Q: The target is a CheW-like domain-containing protein from Gammaproteobacteria.

Target sequence: MNTQWVNFEIAGEDYCLTVDDIQEILNYETPTPVPGSSPEVTGILNVRGEVVTVLSGRRLLDLKEKEPETAWRIITMQSHGVYYGLIVDGVNEMIEINLDKLETAPSTGAVSTSELILGTYHHKDRLIIALDLSRYVEFA

Starting nanobody: QVQLVESGGALVQPGGSLRLSCAASGFTSRNVILRWYRQAPGKEREWVAGMAVRLGVTSYEDSVKGRFTISRDDARNTVYLQMNSLKPEDTAVYYCNVESDGNYWGQGTQVTVSS

A: All structures and binding effects here are computed by a model rather than measured.

Q: Numbering each chain sequentially, what does R54N+V57I+E99Q do to the nanobody?

A: In CDR2, R54 hydrogen-bonds to the backbone of target V19, I22 and Q23, while V57 sits against target V6, V91, E93 and M94. E99 in CDR3 has no stable contact. Predicted binding is greatly reduced, and no reliable pose emerges. Isoleucine may crowd the site valine fills, though the substitutions cannot be separated.

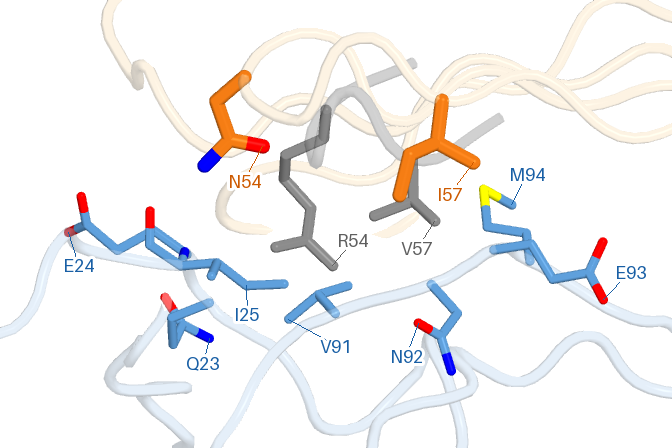
V57I and R54N near target Q23, V91, E93 and M94, with old side chains gray, new ones orange and target residues blue. These views use one predicted model apiece and draw its polar contacts as dashes; the text follows the consensus of the predictions, so the two can differ.

Q: What about N31T+R54F?

A: Besides replacing R54, this changes CDR1's N31, which touches target V19 and hydrogen-bonds to D20. It is predicted to bind better and becomes the best design so far. T31 keeps the D20 bond, while F54 makes no lasting contact. The contacts don't explain the gain, but the arginine's bonds are evidently dispensable.

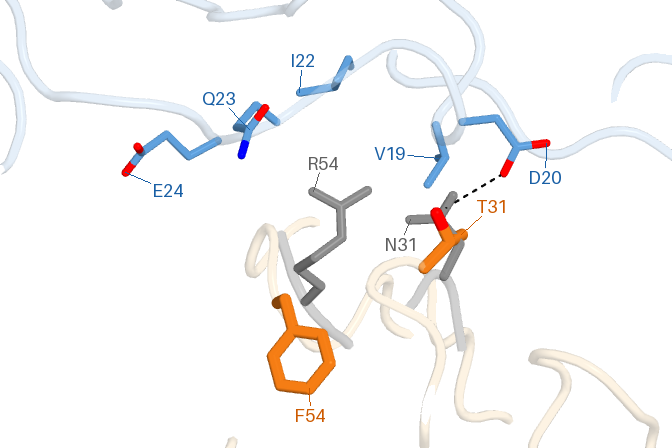
N31T and R54F near target V19, D20, I22 and Q23.

Q: How does R30H+S59Q compare with that?

A: R30 in CDR1 grazes target D20, I22 and Q23, and S59 in CDR2 rests on target M94. Predicted affinity is much lower. The new residues keep those partners, but the pose shifts, perhaps to accommodate the longer glutamine.

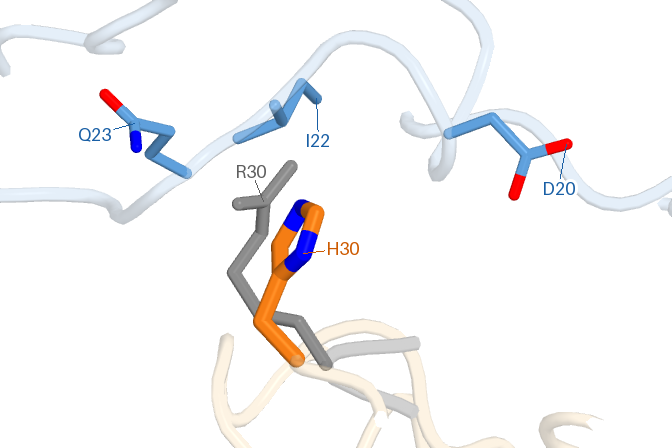
R30H beside target D20, I22 and Q23.

Q: And V32P+R35L+V53L?

A: V32 in CDR1 and V53 in CDR2 have no regular target partner, and CDR1's R35 only brushes target Q4. The design is far inferior by the score, and the model cannot place it with confidence. With so little direct contact at stake, altered loop shape is a possible cause.

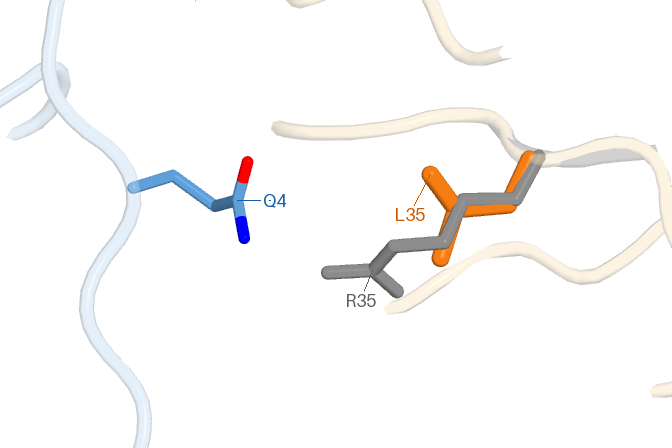
R35L near target Q4, overlaid on the earlier pose.

Q: What happens with I33Y+L55T?

A: I33 in CDR1 lies against target Q4 and M94, and L55 in CDR2 against target V19, I22 and E24. The pair is predicted to diminish binding sharply, leaving no dependable pose. Tyrosine may be too bulky, or threonine too short and polar to cover the target's valine and isoleucine.

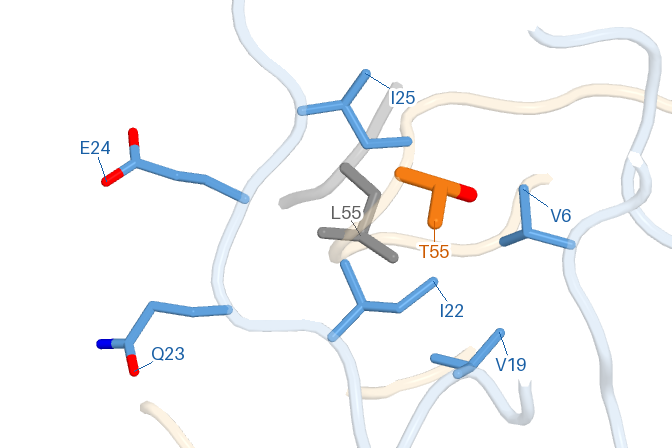
L55T near target V19, I22 and E24, overlaid on the earlier pose.

Q: What about T31N+V32P+R35L?

A: T31 hydrogen-bonds to target D20, V32 has no consistent contact, and R35 skims target Q4. Predicted binding is improved, making this the best design so far, with F54 retained. N31 now touches target V19 and hydrogen-bonds to the backbone of V19 and I22. L35 lightly meets target M94, and P32 has no steady partner.

Proline may hold CDR1 in a shape that suits asparagine's amide. Since V32P+R35L also appeared in a losing design, the difference lies in restoring N31, keeping V53, or both.

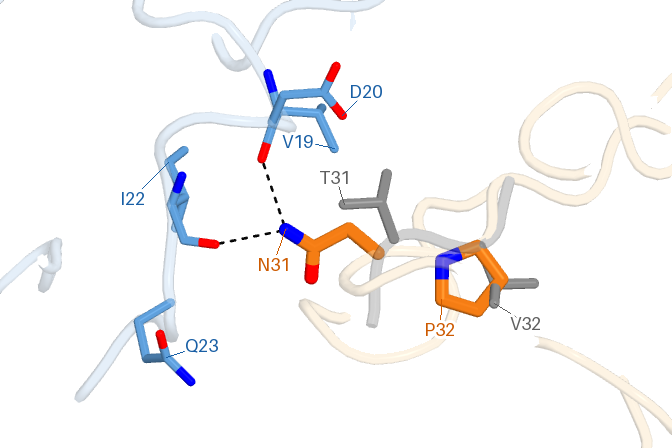
T31N and V32P near target V19, D20, I22 and Q23.

Q: From there, how does N31D+L55W fare?

A: N31 makes those backbone bonds, and L55 nestles against target I22 and E24. This design is predicted to bind far worse, and its placement is uncertain. Aspartate cannot donate hydrogen bonds as an amide does and brings negative charge near target D20. Tryptophan may also overfill leucine's space.

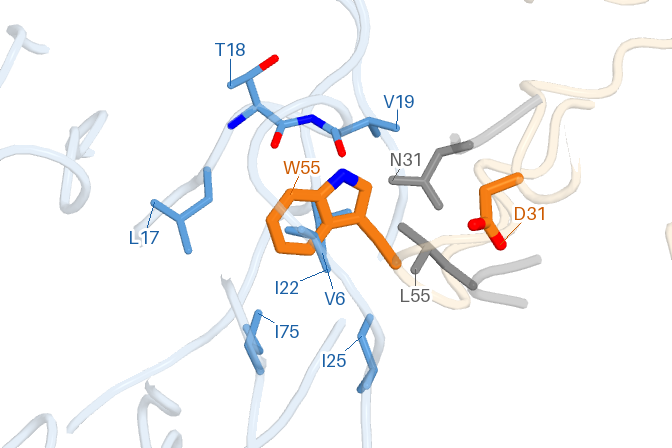
L55W and N31D near target V6, V19, I22 and I25, overlaid on the earlier pose.

Q: And L35R+F54R+E99D?

A: L35 has only a glancing contact with target M94, while F54 and E99 have no stable partners. Predicted affinity falls a long way. R35 brushes target Q4 and E96, D99 stays unengaged, and R54 regains its backbone bonds to target V19, I22 and Q23.

Meanwhile, N31 trades its bonds to V19 and I22 for one to D20, and L55 swaps target E24 for V19. Binder R54 and N31 may compete for the same stretch of backbone.

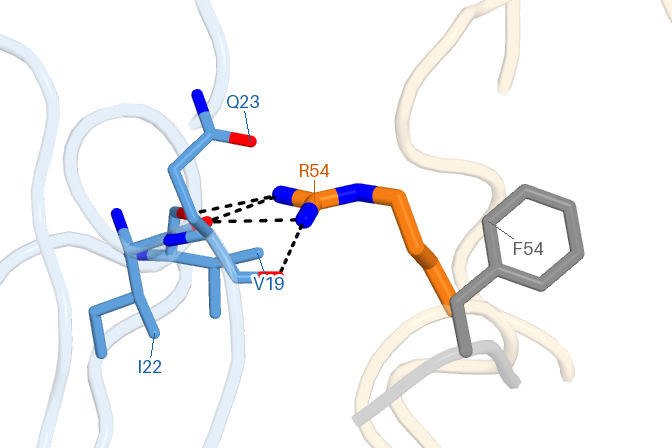
F54R beside target V19, I22 and Q23.

Q: What does I33D+G50L+E99P do?

A: I33 covers target Q4, V19 and M94, G50 in CDR2 just reaches target M94, and E99 lacks a steady contact. Predicted binding is strongly reduced, with no trustworthy pose. Burying aspartate against valine and methionine is probably costly, though leucine or proline could also distort the nanobody.

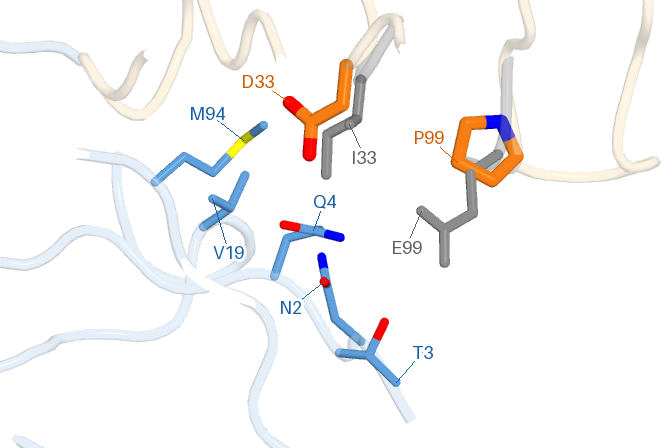
I33D and E99P near target Q4, V19 and M94, overlaid on the earlier pose.

Q: How about R30L+N31S+S59A?

A: R30 now hydrogen-bonds to the backbone of target D20, N31 to that of V19 and I22, and S59 touches target M94. By the score the design is much inferior, and no convincing complex forms. Leucine's side chain cannot hydrogen-bond, and serine may be too short to replace asparagine.

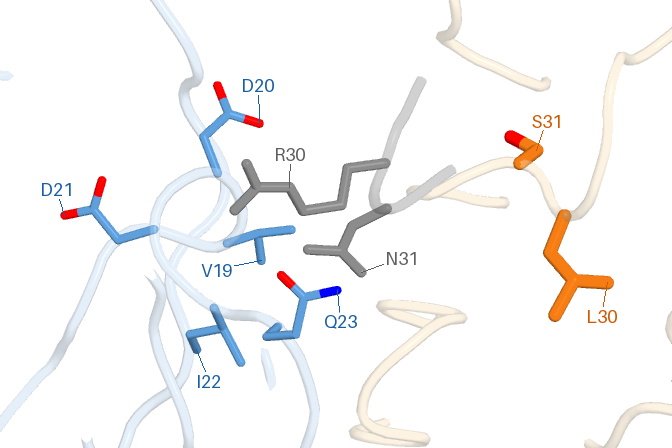
R30L and N31S near target V19, D20 and I22, overlaid on the earlier pose.

Q: And L35R+V53A?

A: L35 sits at the edge of target M94, and V53 makes no sustained contact. Together they are predicted to diminish binding greatly. R35 grazes target Q4, and A53 remains unengaged, so contacts explain little. Leucine may suit the methionine better, or V53 may support CDR2's shape.

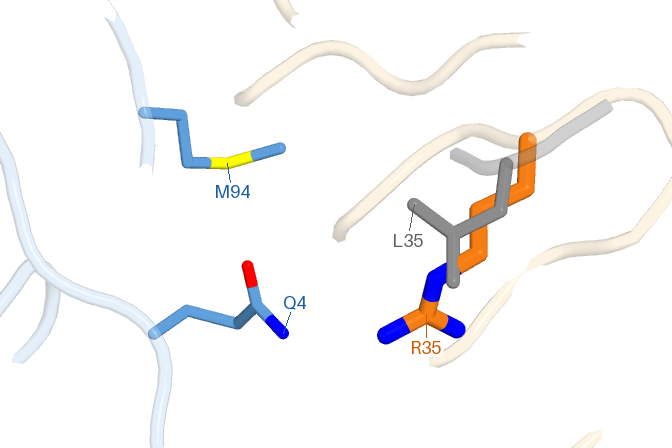
L35R near target Q4 and M94.

Q: What comes of I33Y+L35E+G50A?

A: All three original residues meet target M94, L35 and G50 only faintly, and I33 also touches Q4 and V19. Predicted affinity is far lower. Y33 keeps Q4 and M94 but loses V19, while E35 and A50 have no steady contacts.

Binder V57 also loses target V91, and S59 loses M94, although framework K65 gains a salt bridge to target E93. Added bulk may loosen the fit more than that charge pair can repay.

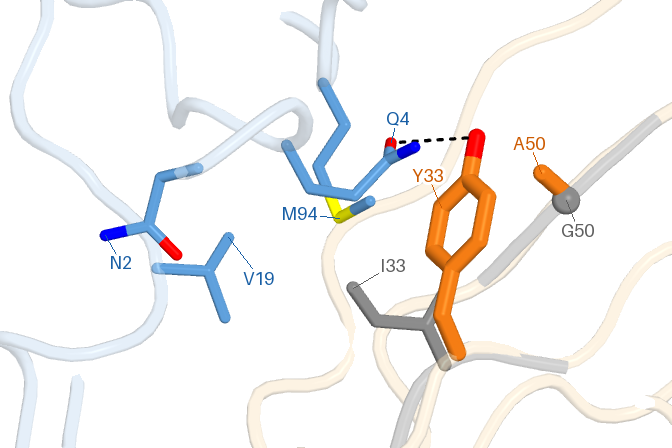
I33Y and G50A near target Q4, V19 and M94.

Q: What about L35I+G50I?

A: Both L35 and G50 lightly contact target M94. The design is predicted to bind much worse, and the model settles on no clear pose. Every design that adds a side chain at binder position 50 loses, suggesting little room there, though other substitutions always come along.

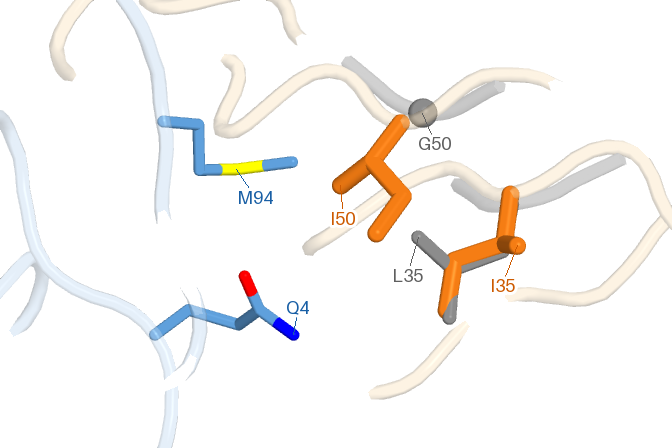
G50I and L35I near target Q4 and M94, overlaid on the earlier pose.

Q: How does N31P+T58A+S59N turn out?

A: N31 bonds to the backbone of target V19 and I22. In CDR2, T58 forms a backbone-to-backbone hydrogen bond with target M94, which S59 also touches. Predicted binding drops steeply, and the pose is unresolved. Proline removes the amide and restricts the loop, a plausible cause, since alanine could in principle keep T58's bond.

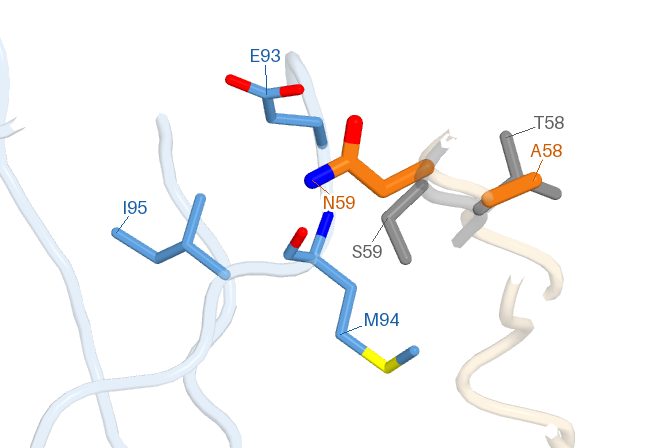
S59N and T58A near target E93, M94 and I95, overlaid on the earlier pose.

Q: And R30Q+T58L?

A: R30 bonds to the backbone of target D20, and T58 to that of M94. This design is far inferior by the score. Q30 bonds to the backbone of target I22 instead, and L58 keeps the M94 bond. Arginine's charge may matter beside acidic target D20 and D21, or threonine may better maintain the binder's strand.

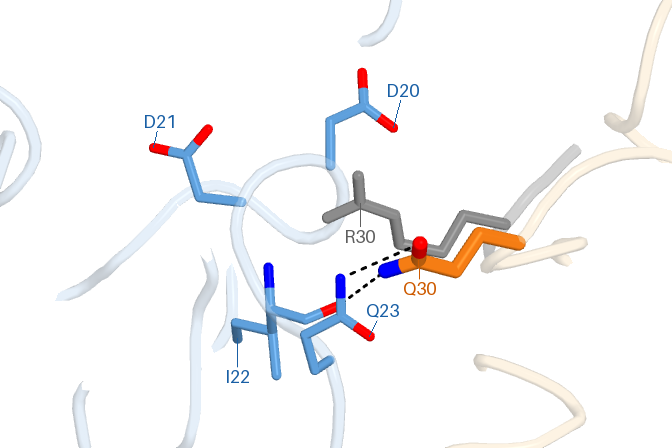
R30Q near target D20, D21, I22 and Q23.

Q: Which design is best overall?

A: It is the one carrying V32P+R35L+R54F, with N31 restored. It is predicted to bind far better than the start, with moderate confidence in the modelled interface.

Final nanobody: QVQLVESGGALVQPGGSLRLSCAASGFTSRNPILLWYRQAPGKEREWVAGMAVFLGVTSYEDSVKGRFTISRDDARNTVYLQMNSLKPEDTAVYYCNVESDGNYWGQGTQVTVSS

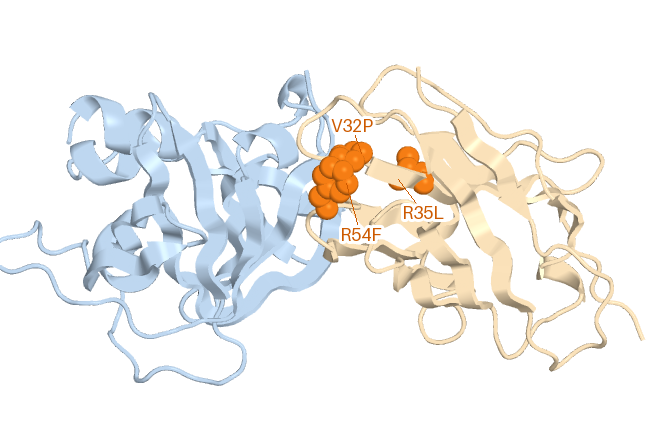
The final complex, with the target pale blue, the binder pale orange and side chains that differ from the start as orange spheres.

Q: What does this target want from a binder?

A: The predictions favor hydrogen-bond donors for the backbone of target V19, D20 and I22, supplied by binder R30 and N31. They also favor medium-sized aliphatic side chains: I33 against target Q4, V19 and M94, L55 against I22 and E24, and V57 against V6, V91, E93 and M94. Binder T58 pairs with the backbone of M94, small S59 rests against that residue, and framework D62 forms a salt bridge with target K124.

Binder P32, L35 and F54 accompany the predicted gains despite little direct contact. The predictions argue for keeping G50 and V53, and against arginine at 54, charge at 35, aspartate at 31 or 33, and large aromatics at 33 or 55. Each of these preferences is inferred from substitutions made in combination.